The target is the large ribosomal subunit protein bL25: MKFEAVVRTDLGKGASRRLRHANQFPAIVYGGEEVPVAIVLDHDSVINQMDKPAFYEVITLVIDGKEVQVKPQDIQRHPYKPKVNHMDFKRV

The starting binder is a nanobody, numbered sequentially rather than by an antibody scheme: QWQLVESGGGLVQAGGSLRLSCTASGFDVDEYFMGWYRQTAGNEREWVAWIFETGVTDYADSVKGRFTISRDNAKNTVYLQMNSLKPEDTAVYYCAAIVGYGGPAESKLYWGQGTPVTVSS

Predicted starting complex, target first:
């Protein structure tokens, strides 16, 4: 299971709202020896896989063309809409 | 202009506790990745803890269960609560902030000046 991701260049609450309006959401990747990185994911590509058990195991993020093995940790969902607001991933 | 100022370091007996503070100016601590590193003489800086903009935290294995990172957004301050201190925790502790800017994706760490901690046996 593999998702394309882009490193975020604009952080903060205002930038996060703009991503969610553009059918994208912010995420973080942390753990291991590398510094944490903030990324952007396509909302529909991810949510269509979130009902599958494989999503909650080790998955691959392709961050600016580089593959990173991660495991989803926490998912922040919209309280009233079927939307993901934020997600964090830990490097394996 | 971004600035990080650490405080709260000092001499403490093994088994004791200490709380470090890092006050930021020029940016809001809840909008960036904030963290702590430590450095002993002759060694590279060792990562200790992160607090992310969402409030999620992560810790180095050597401090997990003993150290807690937190923040107070009203005071624009990040804390490191250090409990059950050991002589091996003796180091200069540095506050850090991650600044990431556009493609090519490049993360840059901003550092404070450091606050020394000595844990005596």

The site is a patch of strands and loops. Target Ile28, Tyr30, Pro36, Val37 and Ala38 form a largely hydrophobic centre, covered by the binder's Phe33 (CDR1), Trp50 and Phe52 (CDR2), and Ile98 (CDR3). Around it lie target Arg8, Leu11, His86 and Lys90. All structures and binding effects here are computed predictions, not experimental measurements.

## Mutant 1: A105Y

The starting design is our first baseline, and its Ala105, in CDR3, has no steady contact with the target. For the A105Y variant, the predicted strength of binding persists. The tyrosine rests against target Lys66 and nearby contacts shift, apparently without net benefit, so alanine stays.

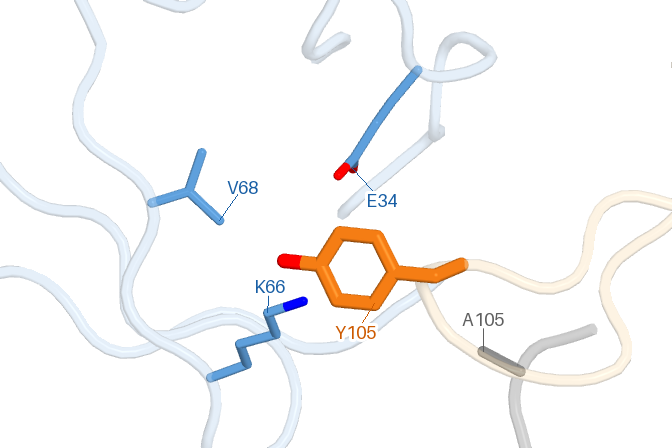
A105Y near target Glu34, Lys66 and Val68, with the old binder overlaid on the new pose (old side chain gray, new orange, target blue). In every panel, a dashed line is a polar contact in that particular model; a bond that most other predictions lack is treated as absent in the text.

## Mutant 2: F52V/E53M

In CDR2, Phe52 lies against target Ile28, Tyr30 and Pro36, while Glu53 forms a salt bridge with target Arg8. With F52V/E53M, predicted affinity worsens, and no reliable pose emerges. Either the smaller hydrophobic side chain or the missing charge could be responsible, and the pair is dropped.

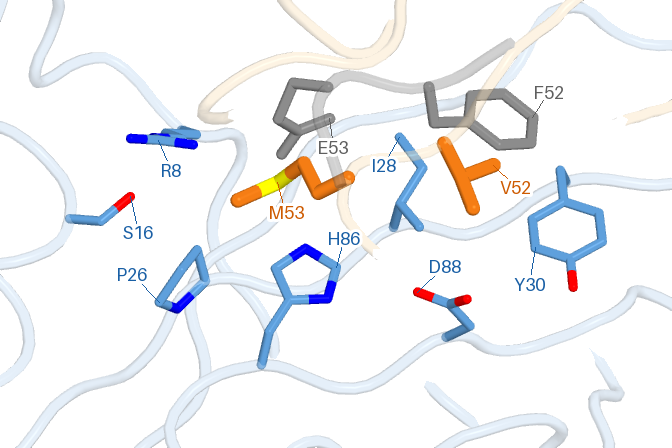
F52V/E53M with target Arg8, Ile28, Tyr30 and His86.

## Mutant 3: F52E/S107R

Phe52 changes again, now with CDR3's Ser107, which grazes target Val35 and Pro36. After F52E/S107R, the binder shows a large predicted loss in affinity relative to the baseline, which stands. The pose is uncertain. A carboxylate would plausibly be costly to bury on this hydrophobic patch, though the arginine may contribute.

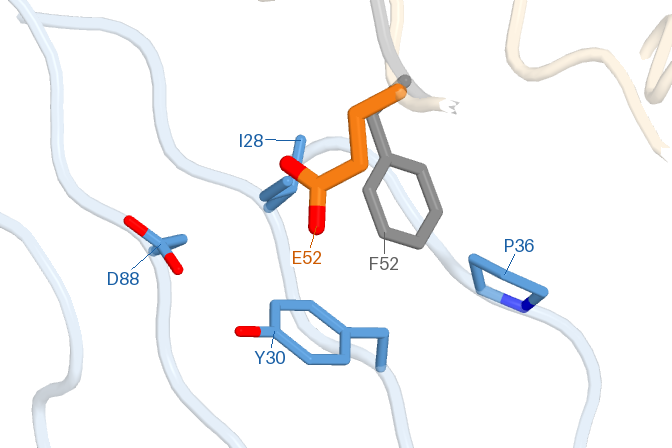
F52E laid onto the earlier pose, beside target Ile28, Tyr30, Pro36 and Asp88.

## Mutant 4: G103L

Gly103 in CDR3 has no lasting partner on the target. Computed affinity for G103L is flat. The leucine only brushes target Val7, probably burying too little surface to matter, and is not kept.

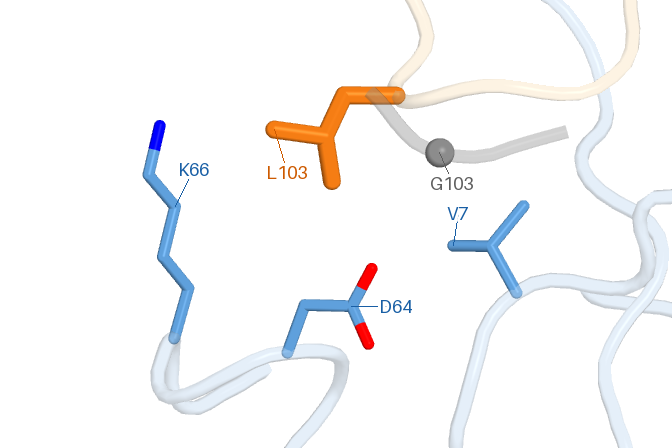
G103L near target Val7, Asp64 and Lys66, with the old binder overlaid on the new pose.

## Mutant 5: F52L/Y101R

This pair replaces Phe52, on the hydrophobic centre, and CDR3's Tyr101, which just reaches target Thr9. The binder ends up with far worse predicted binding, so the baseline holds. Without a trustworthy pose, contacts cannot explain the drop or assign it to either replacement.

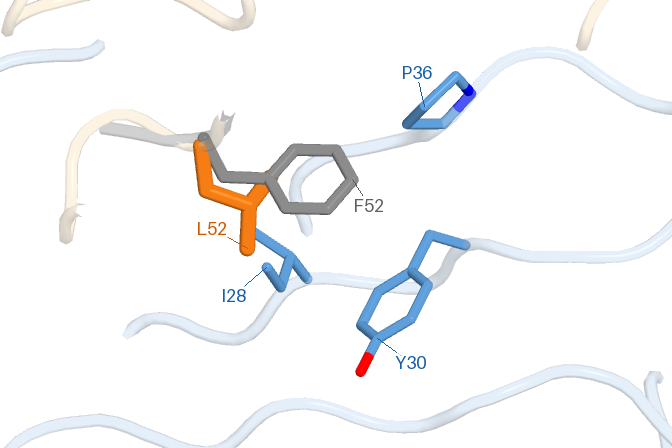
F52L laid onto the earlier pose, beside target Ile28, Tyr30 and Pro36.

## Mutant 6: D30E/D58S

Asp30 in CDR1 makes no stable contact, whereas Asp58 in CDR2 leans on target Tyr30 and pairs with target Lys90. If you make D30E/D58S, predicted binding goes down. Losing the salt bridge is the likelier cause, but the pose is unresolved and the replacements come together. Neither is kept.

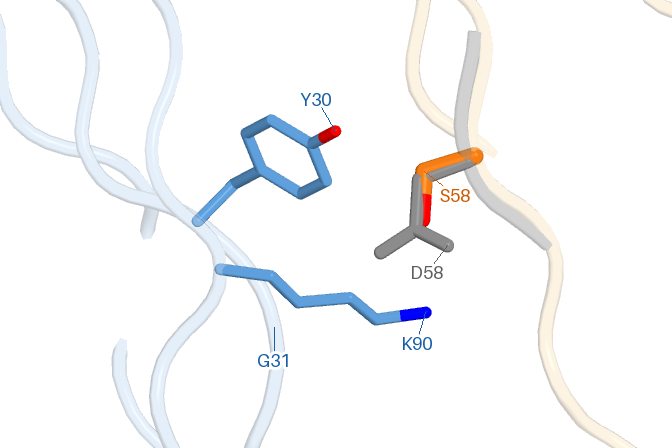
D58S laid onto the earlier pose, beside target Tyr30, Gly31 and Lys90.

## Mutant 7: G100Q/Y101R

In CDR3, Gly100 has no steady contact, and Tyr101 lightly touches target Thr9. For the G100Q/Y101R variant, the predicted strength of binding grows, making it the new baseline.

Gln100 fits against target Val7, Val37 and Ala38 and hydrogen-bonds to the backbone of Arg8 and Ala38. Arg101 still only skims Thr9, while binder Glu53 gains contact with target Leu11. An amide can both donate and accept hydrogen bonds, which suits exposed backbone and suggests a role for the glutamine, although it is not tested alone.

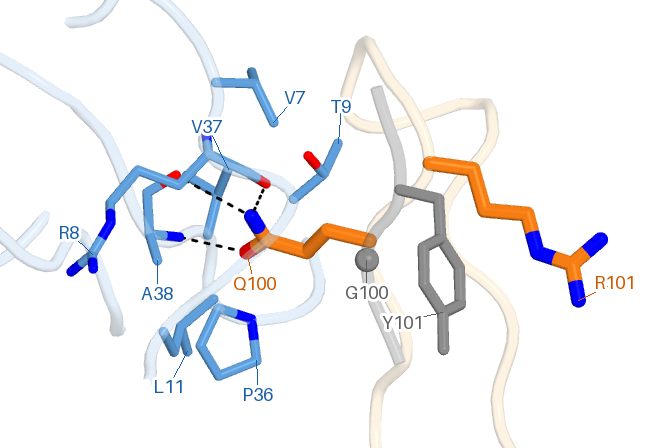
G100Q/Y101R with target Val7, Arg8, Thr9, Val37 and Ala38.

## Mutant 8: T54F

Thr54 in CDR2 sits against target His86. With T54F, predicted affinity improves, and the replacement is carried forward. Phe54 keeps that contact, reaches target Pro26 and makes a backbone hydrogen bond to target Gln76, while binder Glu31 leaves target Gly12. The ring probably helps by covering nonpolar surface beyond a threonine's reach.

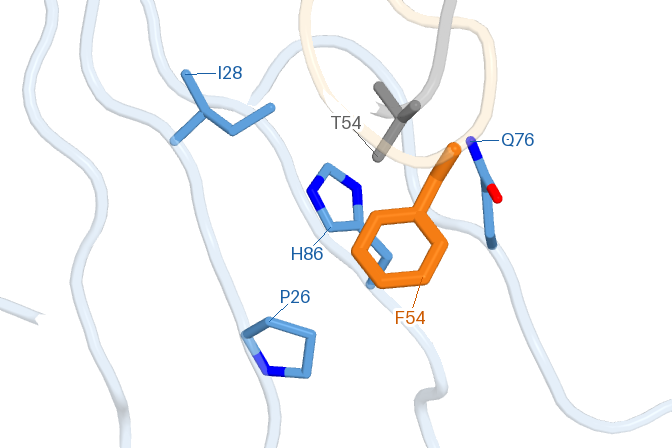
T54F with target Pro26, Ile28, Gln76 and His86.

## Mutant 9: F52W

Here Phe52, still on target Ile28, Tyr30 and Pro36, changes alone. After F52W, the binder shows a large loss in computed affinity, and the baseline stands. Tryptophan keeps Ile28, reaches target Leu11 and Ala38 and hydrogen-bonds to His86, but gives up Tyr30 and Pro36. The larger ring seems unable to occupy the same seat, and its new contacts do not appear to compensate.

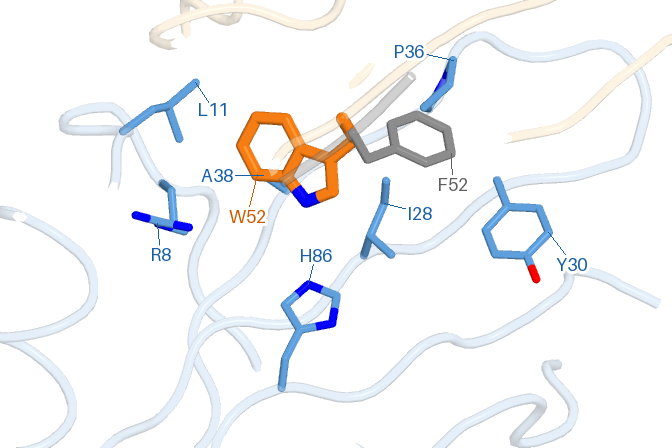
F52W with target Leu11, Ile28, Tyr30, Pro36, Ala38 and His86.

## Mutant 10: D58Y/S107K

Binder Asp58 contacts target Tyr30 and Lys90, and binder Ser107 grazes target Val35. Predicted affinity for D58Y/S107K is down, so the pair is set aside. Tyr58 lies against target Tyr30, Gly31 and Lys90, and Lys107 against target Val35 and Val37. The added packing may fail to repay the lost salt bridge, though binder Pro104 also parts from target Glu34.

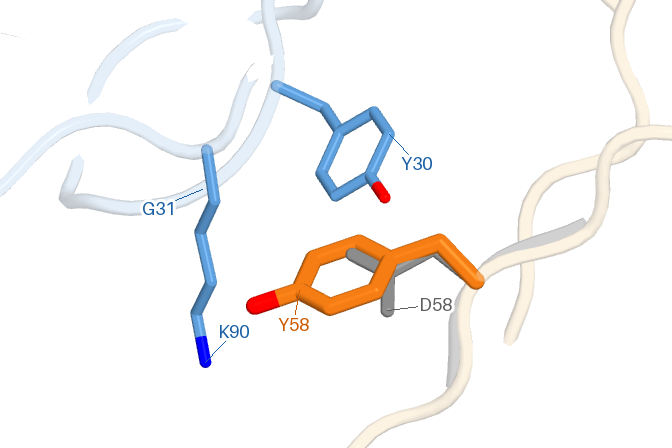
D58Y with target Tyr30, Gly31 and Lys90.

## Mutant 11: L109I

Leu109, late in CDR3, has no persistent target contact. As for L109I, the binder ends up with worse predicted binding, and leucine stays. Isoleucine makes no steady contact either, but binder Val56 shifts from target Ile28 to Tyr30, and binder Pro104 loses target Glu34. Branching nearer the backbone might disturb the loop; the contacts give no clear explanation.

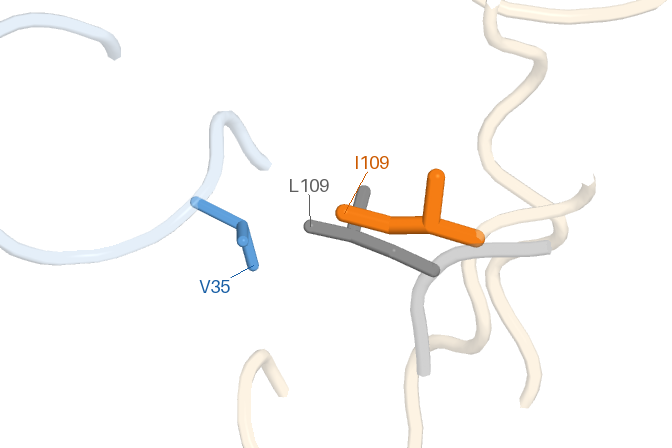
L109I with target Val35.

## Mutant 12: E31D/E53D

Glu31 in CDR1 brushes target Leu11. Binder Glu53 pairs with target Arg8, touches Leu11 and hydrogen-bonds to the backbone of Gly12. If you make E31D/E53D, predicted binding stays put, as does the baseline. Asp31 still brushes Leu11, while Asp53 keeps the salt bridge and trades its other contacts for a hydrogen bond to target His86. Charge may matter more than length here.

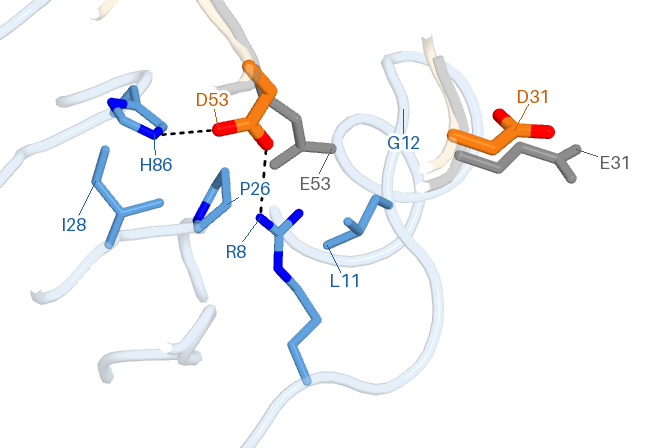
E31D/E53D with target Arg8, Leu11, Gly12 and His86.

## Mutant 13: Y32F

Tyr32 in CDR1 makes only glancing contact with target Leu11. For the Y32F variant, the modelled strength of binding holds steady. Phenylalanine touches Leu11 just as lightly, suggesting that the hydroxyl contributes little. The baseline keeps tyrosine.

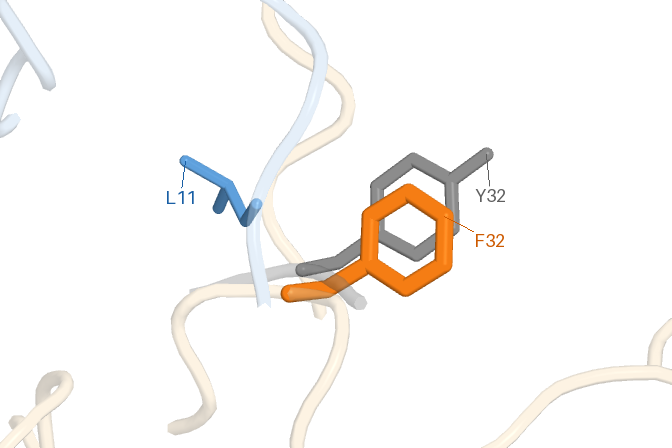
Y32F with target Leu11.

## Mutant 14: D58I/L109Y

This mutant replaces Asp58, the partner of target Tyr30 and Lys90, and Leu109, which has no steady partner. Predicted affinity worsens sharply, and both replacements are discarded. Ile58 meets target Ile28 and Tyr30 but cannot form a salt bridge, and Tyr109 scarcely reaches target Val35. Binder Phe52 also slides from target Tyr30 and Pro36 to Leu11 and Ala38. That resembles the position of Trp52, so a disturbed centre may compound the lost charge.

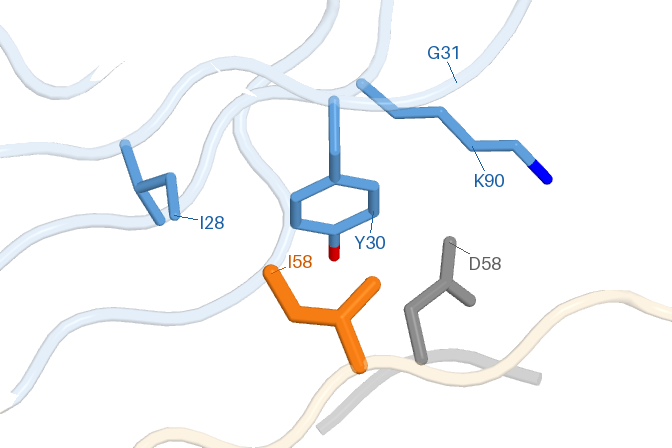
D58I with target Ile28, Tyr30, Gly31 and Lys90.

## Mutant 15: V56I/P104D

Val56 in CDR2 rests on target Ile28 and Asp88, and Pro104 in CDR3 on target Glu34 and Val37. After V56I/P104D, expected affinity is on a par with the baseline, which is retained. Ile56 keeps the same partners, Asp104 only skims target Val7 and Asp64, and binder Phe54 loses target Pro26 and Gln76. Both positions look tolerant, unless opposing effects cancel.

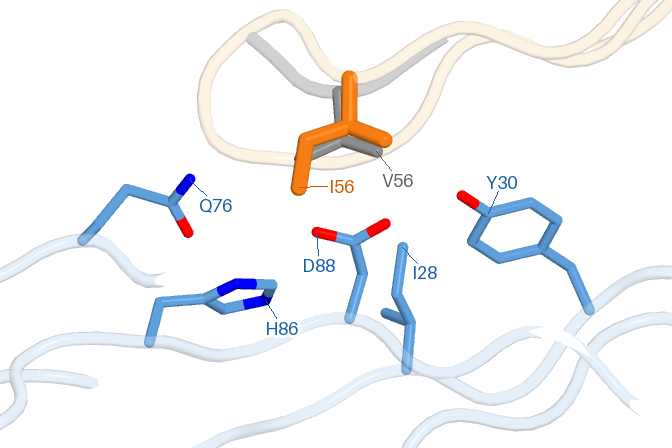
V56I with target Ile28, Tyr30 and Asp88.

## Mutant 16: F52L/G103Q

Binder Phe52 covers target Ile28, Tyr30 and Pro36, while binder Gly103 now grazes target Val7. Computed affinity for F52L/G103Q is up, and this becomes the baseline.

Leu52 keeps those partners, and Gln103 finds no steady contact. Nearby, binder Trp50, Phe54 and Val56 gain target Val35, Ile28 and Tyr30 respectively, although the hydrogen bond to target Gln76 goes. The smaller leucine may let CDR2 settle more closely, but neither replacement is isolated. Leu52 and Arg101 are also both present in mutant 5, which fares far worse, so the context supplied by Phe54, Gln100 or Gln103 seems decisive.

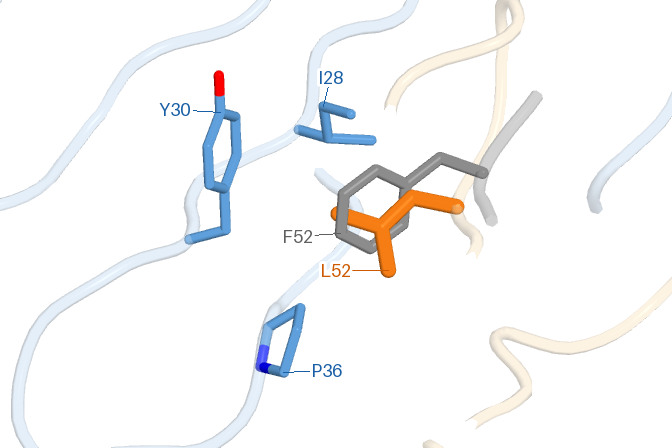
F52L with target Ile28, Tyr30 and Pro36.

## Mutant 17: I98L

Ile98 in CDR3 touches target Pro36. With I98L, the binder ends up binding better in the prediction, and the baseline takes the leucine. It spans target Val35 as well as Pro36, and the loop's contacts rearrange: Gln103 meets target Lys66 and hydrogen-bonds to the backbone of target Ile63, Pro104 regains target Glu34, and binder Ala105 and Leu109 lose contacts. Moving the branch outward may improve both the local fit and the seating of CDR3.

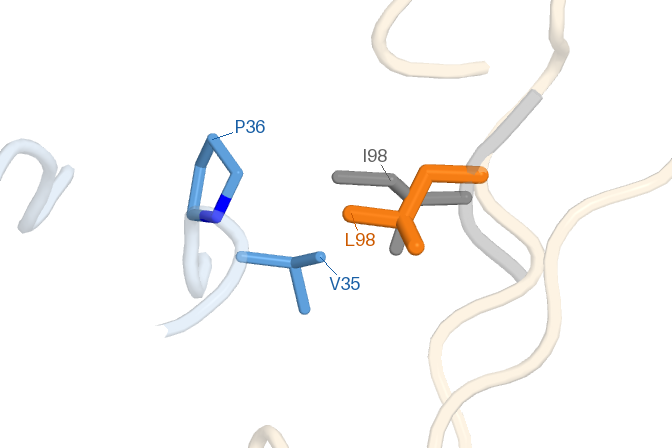
I98L with target Val35 and Pro36.

## Mutant 18: E53I

Binder Glu53 pairs with target Arg8 and lies along Leu11 and Ile28. If you make E53I, predicted binding goes down, so glutamate stays. Isoleucine preserves the nonpolar contacts but loses the salt bridge, the likely main cost given that aspartate is tolerated. Binder Gln100 and Gln103 also shed contacts.

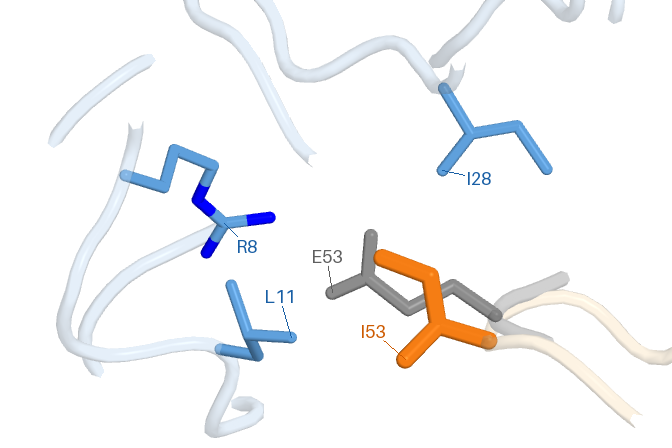
E53I with target Arg8, Leu11 and Ile28.

## The final design

The best design is mutant 17, which carries F52L/T54F/I98L/G100Q/Y101R/G103Q and is predicted to bind far better than the start, with a confidently modelled interface.

Its sequence is: QWQLVESGGGLVQAGGSLRLSCTASGFDVDEYFMGWYRQTAGNEREWVAWILEFGVTDYADSVKGRFTISRDNAKNTVYLQMNSLKPEDTAVYYCAALVQRGQPAESKLYWGQGTPVTVSS

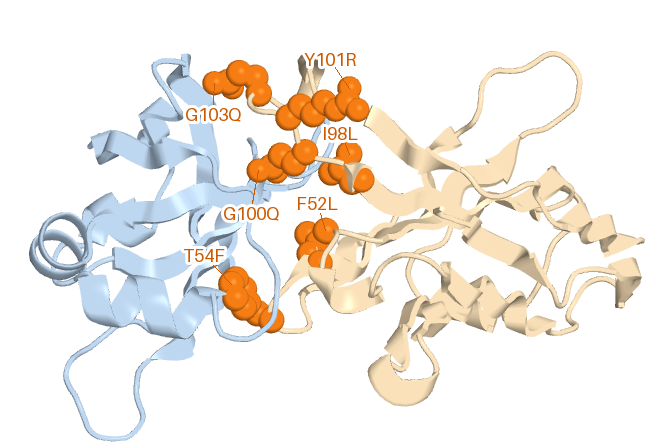
The final complex, with the target pale blue, the binder pale orange and side chains that differ from the start as orange spheres.

## What this target wants

The predictions favor close hydrophobic cover over target Ile28, Tyr30 and Val35 through Ala38, supplied by binder Phe33, Trp50, Leu52, Val56 and Leu98; the first two are never varied. Shape appears to count for more than bulk. Position 98 prefers leucine to isoleucine, and position 52 takes phenylalanine or, in a suitable background, leucine. An aromatic ring at 54 extends the cover toward target Pro26 and His86.

Around that centre, they favor an acid at binder position 53 for target Arg8 and aspartate at 58 for target Lys90. Glutamines at 100 and 103 bond to target backbone in the best design, though each arrives with another replacement.

They argue against tryptophan at 52 and isoleucine at 53 or 109. Paired replacements also warn against valine or glutamate at 52, and against giving up Asp58. Simply adding bulk at the periphery, as with Leu103 or Tyr105, brings no predicted gain.